# Antibody Fv designs against a nuclear transport factor 2 family protein

The target is a nuclear transport factor 2 family protein from an Acidobacteriota bacterium.

Target sequence: MDSTVAALYDVISGPAGKRDWDRFRSLFIPGARLIPTGPRPTGEVGSRVLTIEDYVQRAGAAFEKQGFFEREASRRLERFGNIAHIFSTYESRHAKDDAKPFQRGINSIQLMNDGKRWWVVTIFWQGEDEKNPLPAEYLRTRN

Starting Fv, with the heavy chain (HC) and light chain (LC) each numbered sequentially: VH: QVQLQQSGAELVRPGTSVKVSCKASGYTFTRHYIEWIKQRPGQGLEWIGVIDPRSGKANYNEKFRVKATLTADKSSSTAYMQLSSLTSDDSAVYFCARDFLHYWGQGTLVTVSA VL: DIVMTQAAPSVPVTPGESVSISCRSSKSVLGIDGVDYLFWFLQRPGQSPQVLIYRASFRASGVPDRFSGSGSGTAFTLRISRVEAEDVGVYYCMQEFMFPYTFGSGTRLEIK

All structures and effects here are computed, and none has been confirmed by experiment.

## 1. HC N59Y/F100K

Carrying HC N59Y/F100K, the Fv is predicted to be a weaker binder than the baseline, here the starting sequence. In CDR-H2, Asn59 packs against target Asp98 and Ala99 and hydrogen-bonds to the Ala99 backbone, whereas Tyr59 only grazes Ala99. In CDR-H3, Lys100 forms a salt bridge with target Glu128, where Phe100 has no steady contact.

Elsewhere, HC Arg31 loses its hydrogen bond to target Ala136, and HC Glu35 its salt bridge with target Lys100. The new charge pair may not cover these losses, but the two changes cannot be judged separately.

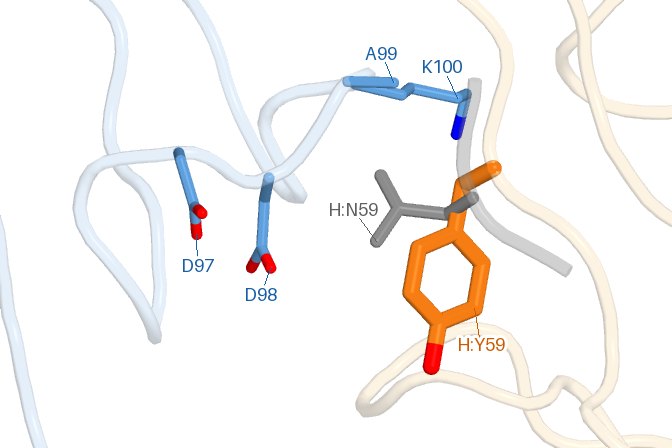
HC N59Y beside target Asp97 to Lys100, with the old side chain in gray, the new one in orange and target residues in blue. Dashes in these pictures mark polar contacts in a single prediction; the text goes by what most predictions agree on, which may be fewer bonds.

## 2. HC K57G

Per the predictions, HC K57G appears to boost binding. Lys57 in CDR-H2 makes a salt bridge and a backbone hydrogen bond with target Asp97 and lies against Ala99. Glycine keeps only a light touch on Ala99, and HC Glu35 loses its salt bridge with target Lys100.

Those losses do not explain an improvement. However, HC Arg31 now packs against target Ala136 and HC Phe100 against Asp129, so removing the long side chain may let the Fv settle differently. This design becomes the baseline.

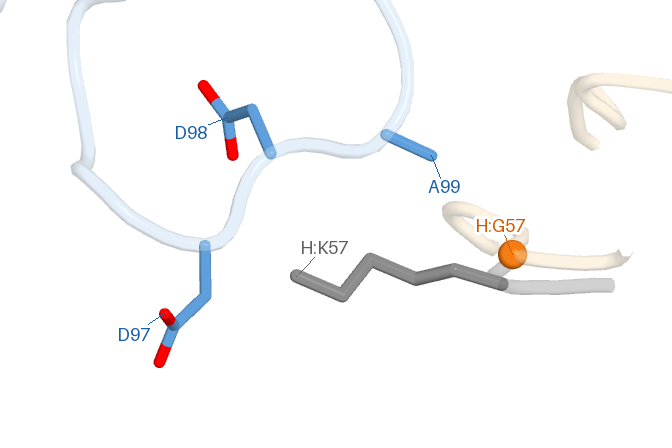
HC K57G with target Asp97, Asp98 and Ala99.

## 3. LC I32F

As a result of LC I32F, predicted affinity is neither appreciably gained nor lost. Ile32 in CDR-L1 rests on a hydrophobic patch formed by target Ala59, Ala62 and Phe63 in a helix and Phe68 in a strand. Phenylalanine covers the same patch and also reaches Tyr55, while LC Ser57 loses its packing on target Pro41. The patch seems to accept either greasy side chain, and the baseline keeps isoleucine.

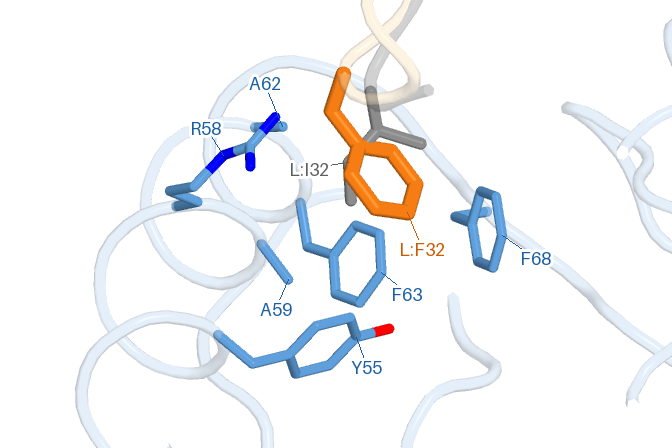
LC I32F with target Tyr55, Ala59, Ala62, Phe63 and Phe68.

## 4. LC R55N/A60Y/M98L

LC R55N/A60Y/M98L sharply lowers predicted affinity. In the baseline, Arg55 in CDR-L2 forms a salt bridge with target Asp129 and a hydrogen bond to the Glu128 backbone. Ala60, also in CDR-L2, brushes target Glu130, and Met98 in CDR-L3 packs against target Gln66.

The new design has no reliable placement on the target, so its contacts cannot be read. Losing arginine's charge beside an acidic loop is a plausible cause, but any of the three changes could contribute. None is kept.

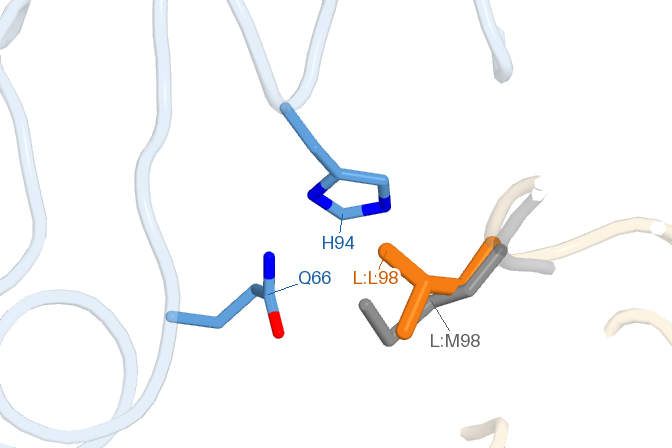
LC M98L with target Gln66 and His94.

## 5. HC H102R

Under HC H102R, the interface is expected to become stronger. His102 in CDR-H3 packs against target Glu130 and hydrogen-bonds to it. Arginine keeps the packing and makes a salt bridge. Histidine is mostly uncharged at neutral pH, so a full positive charge likely suits the target's acidic Glu128–Asp129–Glu130 stretch better. Arg102 joins the baseline.

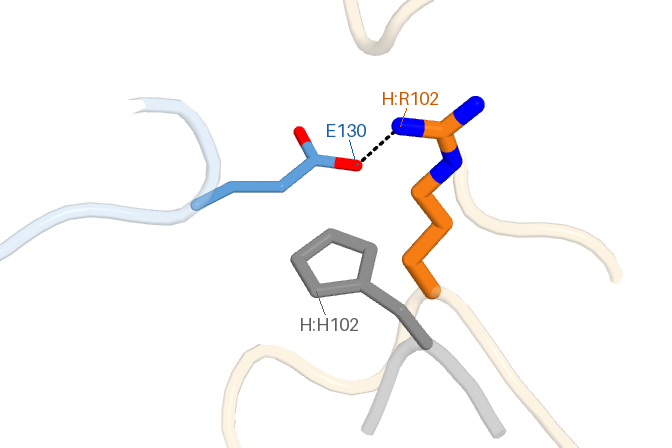
HC H102R with target Glu130.

## 6. HC F100N

With HC F100N, the Fv is predicted to bind more weakly than the baseline. By now Phe100 in CDR-H3 lies against target Glu128, Asp129 and Glu130, whereas asparagine holds no steady contact. LC Glu96 gains a salt bridge with target Lys100, but HC Asn59 loses a hydrogen bond to that residue's backbone.

Even an acidic loop offers backbone and methylene groups to pack against, and a broad ring probably covers them better than a short amide. Phe100 stays.

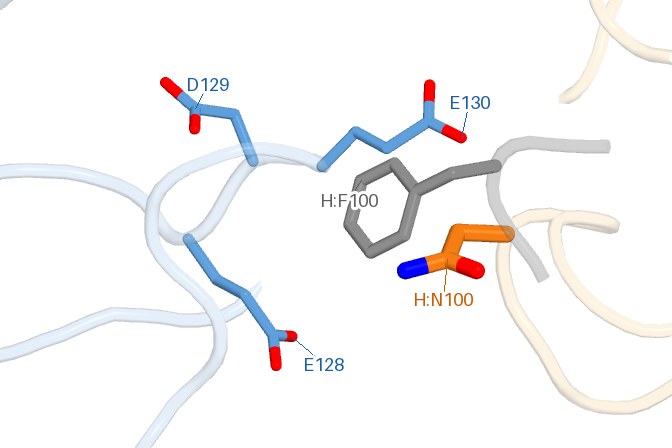
HC F100N with target Glu128, Asp129 and Glu130.

## 7. LC I32F/A60S

LC I32F/A60S appears to improve binding in the predictions. Phe32 again extends the hydrophobic contact to target Tyr55. In CDR-L2, Ser60 hydrogen-bonds to target Glu130, which alanine only brushes, and the backbone of LC Ser61 gains a hydrogen bond to the same residue.

I32F alone was about neutral in design 3, which points to the serine as the likelier source of the gain, although that comparison used an earlier baseline. Both changes are carried forward.

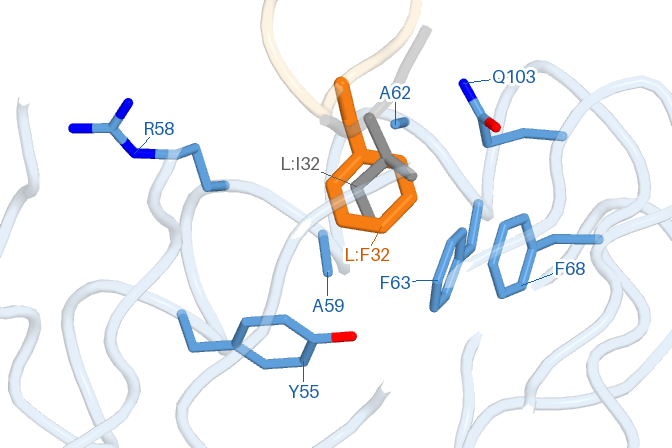
LC I32F with target residues including Tyr55, Ala59, Ala62, Phe63 and Phe68.

## 8. LC R55I

With LC R55I, much of the predicted affinity is lost. Isoleucine only skims target Pro39 and Asp129, giving up arginine's salt bridge with Asp129 and its hydrogen bond to the Glu128 backbone. HC Asn59 also loses its bond to the target Lys100 backbone.

This CDR-L2 site seems to need a long, positively charged hydrogen-bond donor. That would also fit design 4, where asparagine takes its place. The baseline keeps Arg55.

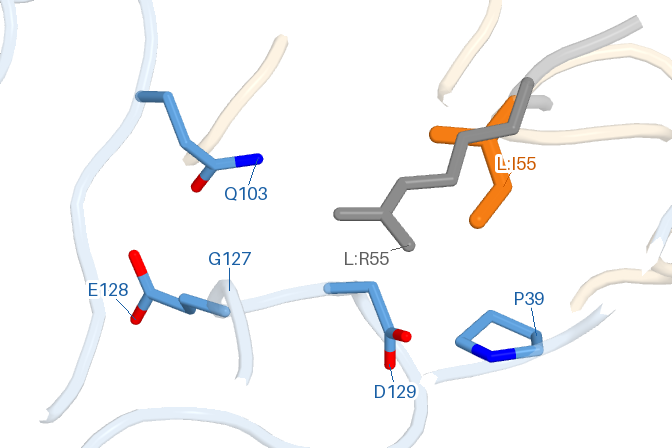
LC R55I with target Pro39, Gln103, Gly127, Glu128 and Asp129.

## 9. HC Y33N

HC Y33N lowers computed affinity by a wide margin. Tyr33 in CDR-H1 packs against Lys100 and Pro101 in a target loop, and with asparagine no dependable binding arrangement emerges. Aromatic rings pack well against proline and the aliphatic stem of lysine, and a small amide probably cannot supply that surface. Tyr33 stays.

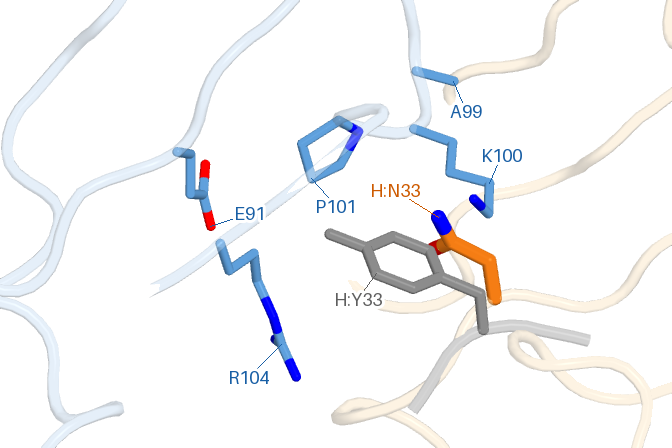
HC Y33N with target Glu91, Ala99, Lys100, Pro101 and Arg104.

## 10. LC F97L

Under LC F97L, the modelled interface becomes weaker. Phe97 in CDR-L3 packs against target His94 and Phe102. Leucine keeps the backbone hydrogen bond to His94 but loses both packing contacts. LC Phe32 also slips off target Tyr55, and HC Asn59 trades its hydrogen bond to target Lys100 for one to Asp98.

Hydrophobicity alone seems insufficient here, perhaps because a flat ring fits the two aromatic partners better. The change is dropped.

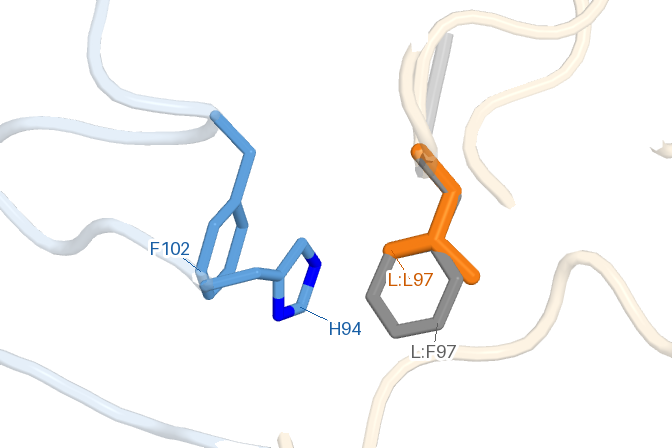
LC F97L with target His94 and Phe102.

## 11. LC S60N

Carrying LC S60N, the Fv is expected to be a weaker binder than the baseline. Asparagine loses serine's hydrogen bond to target Glu130 and makes only marginal contact with Lys131. The backbone bond from LC Ser61 to Glu130 goes too, as does the one from HC Asn59 to target Lys100, though HC Arg102 gains a bond to the Glu130 backbone.

Alanine lacks a side-chain donor and asparagine may be too long, so serine's compact hydroxyl looks the best fit. It is retained.

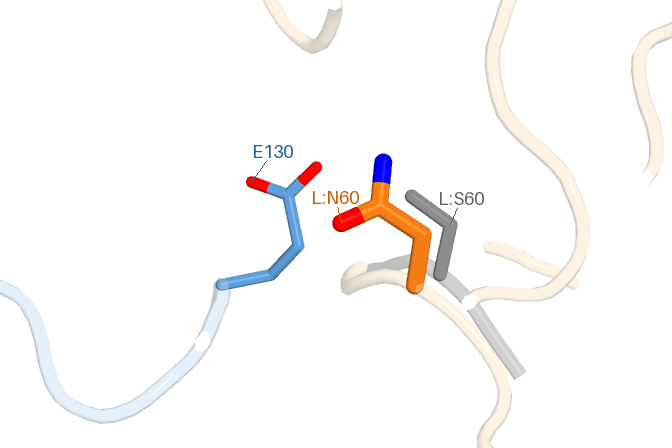
LC S60N with target Glu130.

## 12. HC Y33D

Per the predictions, HC Y33D appears to compromise binding severely. As with asparagine, the Fv cannot be placed with confidence once the ring against target Lys100 and Pro101 is gone. Aspartate could in principle pair with that lysine, yet it brings no rescue, which suggests that this position works through packing. The baseline is unchanged.

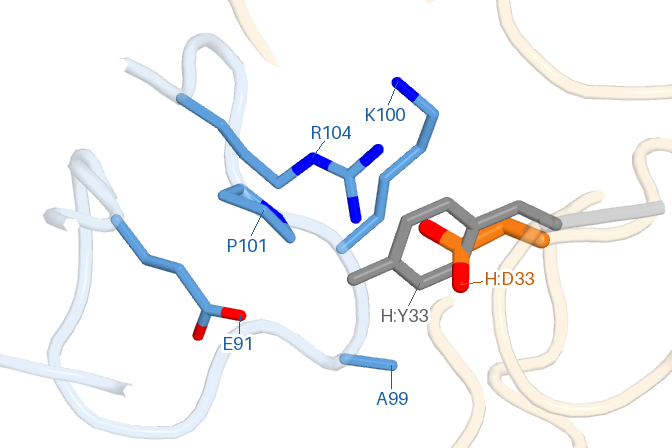
HC Y33D with target Glu91, Ala99, Lys100, Pro101 and Arg104.

## 13. HC R54K/L101Y and LC F97W

As a result of HC R54K/L101Y and LC F97W, the Fv gains predicted affinity. Lys54 in CDR-H2 grazes target Leu139 and Tyr101 in CDR-H3 grazes target Lys100, where neither old residue has a steady contact. Trp97 keeps phenylalanine's packing on target His94 and Phe102, along with the backbone hydrogen bond.

HC Glu35 regains its salt bridge with target Lys100, and LC Ser61 adds a hydrogen bond to Glu130, while LC Tyr37 stops packing on target Gln103. The larger ring may help, but no change is isolated. All three enter the baseline.

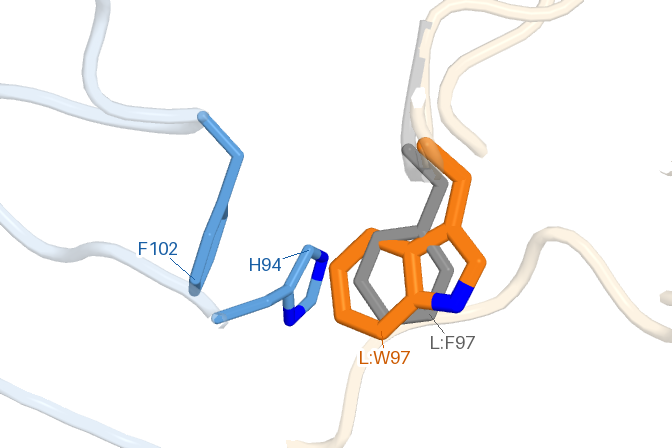
LC F97W with target His94 and Phe102.

## 14. HC A58T and LC S57A

HC A58T with LC S57A keeps predicted affinity about the same. Thr58 in CDR-H2 touches target Ala99 as lightly as alanine does. Ala57 in CDR-L2 packs against target Pro41 more closely than serine, but LC Arg55 loses its packing on Asp129. These small shifts may offset each other, and neither change is adopted.

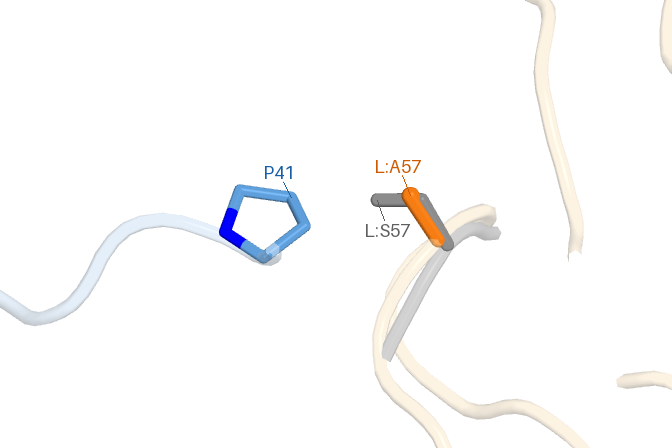
LC S57A with target Pro41.

## The best design and what the target favors

Design 13 is the best overall, with a confidently modelled interface and far better predicted binding than the starting Fv. It carries HC R54K/K57G/L101Y/H102R and LC I32F/A60S/F97W.

Final sequence: VH: QVQLQQSGAELVRPGTSVKVSCKASGYTFTRHYIEWIKQRPGQGLEWIGVIDPKSGGANYNEKFRVKATLTADKSSSTAYMQLSSLTSDDSAVYFCARDFYRYWGQGTLVTVSA VL: DIVMTQAAPSVPVTPGESVSISCRSSKSVLGFDGVDYLFWFLQRPGQSPQVLIYRASFRSSGVPDRFSGSGSGTAFTLRISRVEAEDVGVYYCMQEWMFPYTFGSGTRLEIK

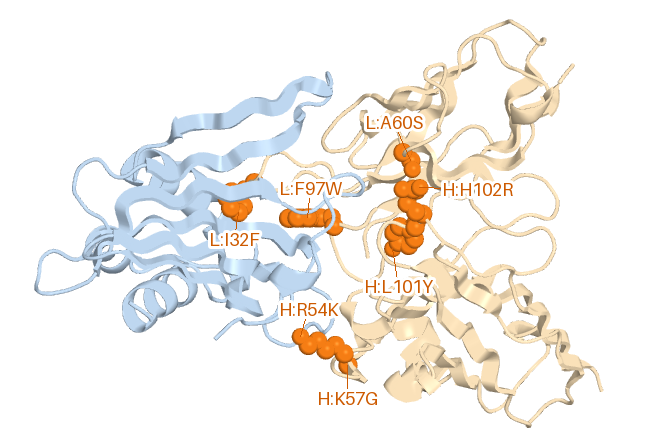
The whole final complex, with the target in pale blue, the Fv in pale orange and side chains that differ from the start as orange spheres.

Along the target's acidic Glu128–Glu130 stretch, the predictions favor arginine at LC 55 and HC 102, a small hydroxyl at LC 60 and a ring at HC 100. At target Lys100 and Pro101 they favor the ring of HC Tyr33, with HC Glu35 and LC Glu96 pairing with the lysine and HC Asn59 bonding to the loop's backbone. Target His94 and Phe102 suit phenylalanine or tryptophan at LC 97, while the patch around target Phe63 accepts isoleucine or phenylalanine at LC 32.

Above all, the predictions argue against small polar residues at HC 33 and against removing the charge at LC 55. They also disfavor asparagine at HC 100 or LC 60 and leucine at LC 97. Not every salt bridge needs keeping: at HC 57, glycine is favored over a lysine paired with target Asp97.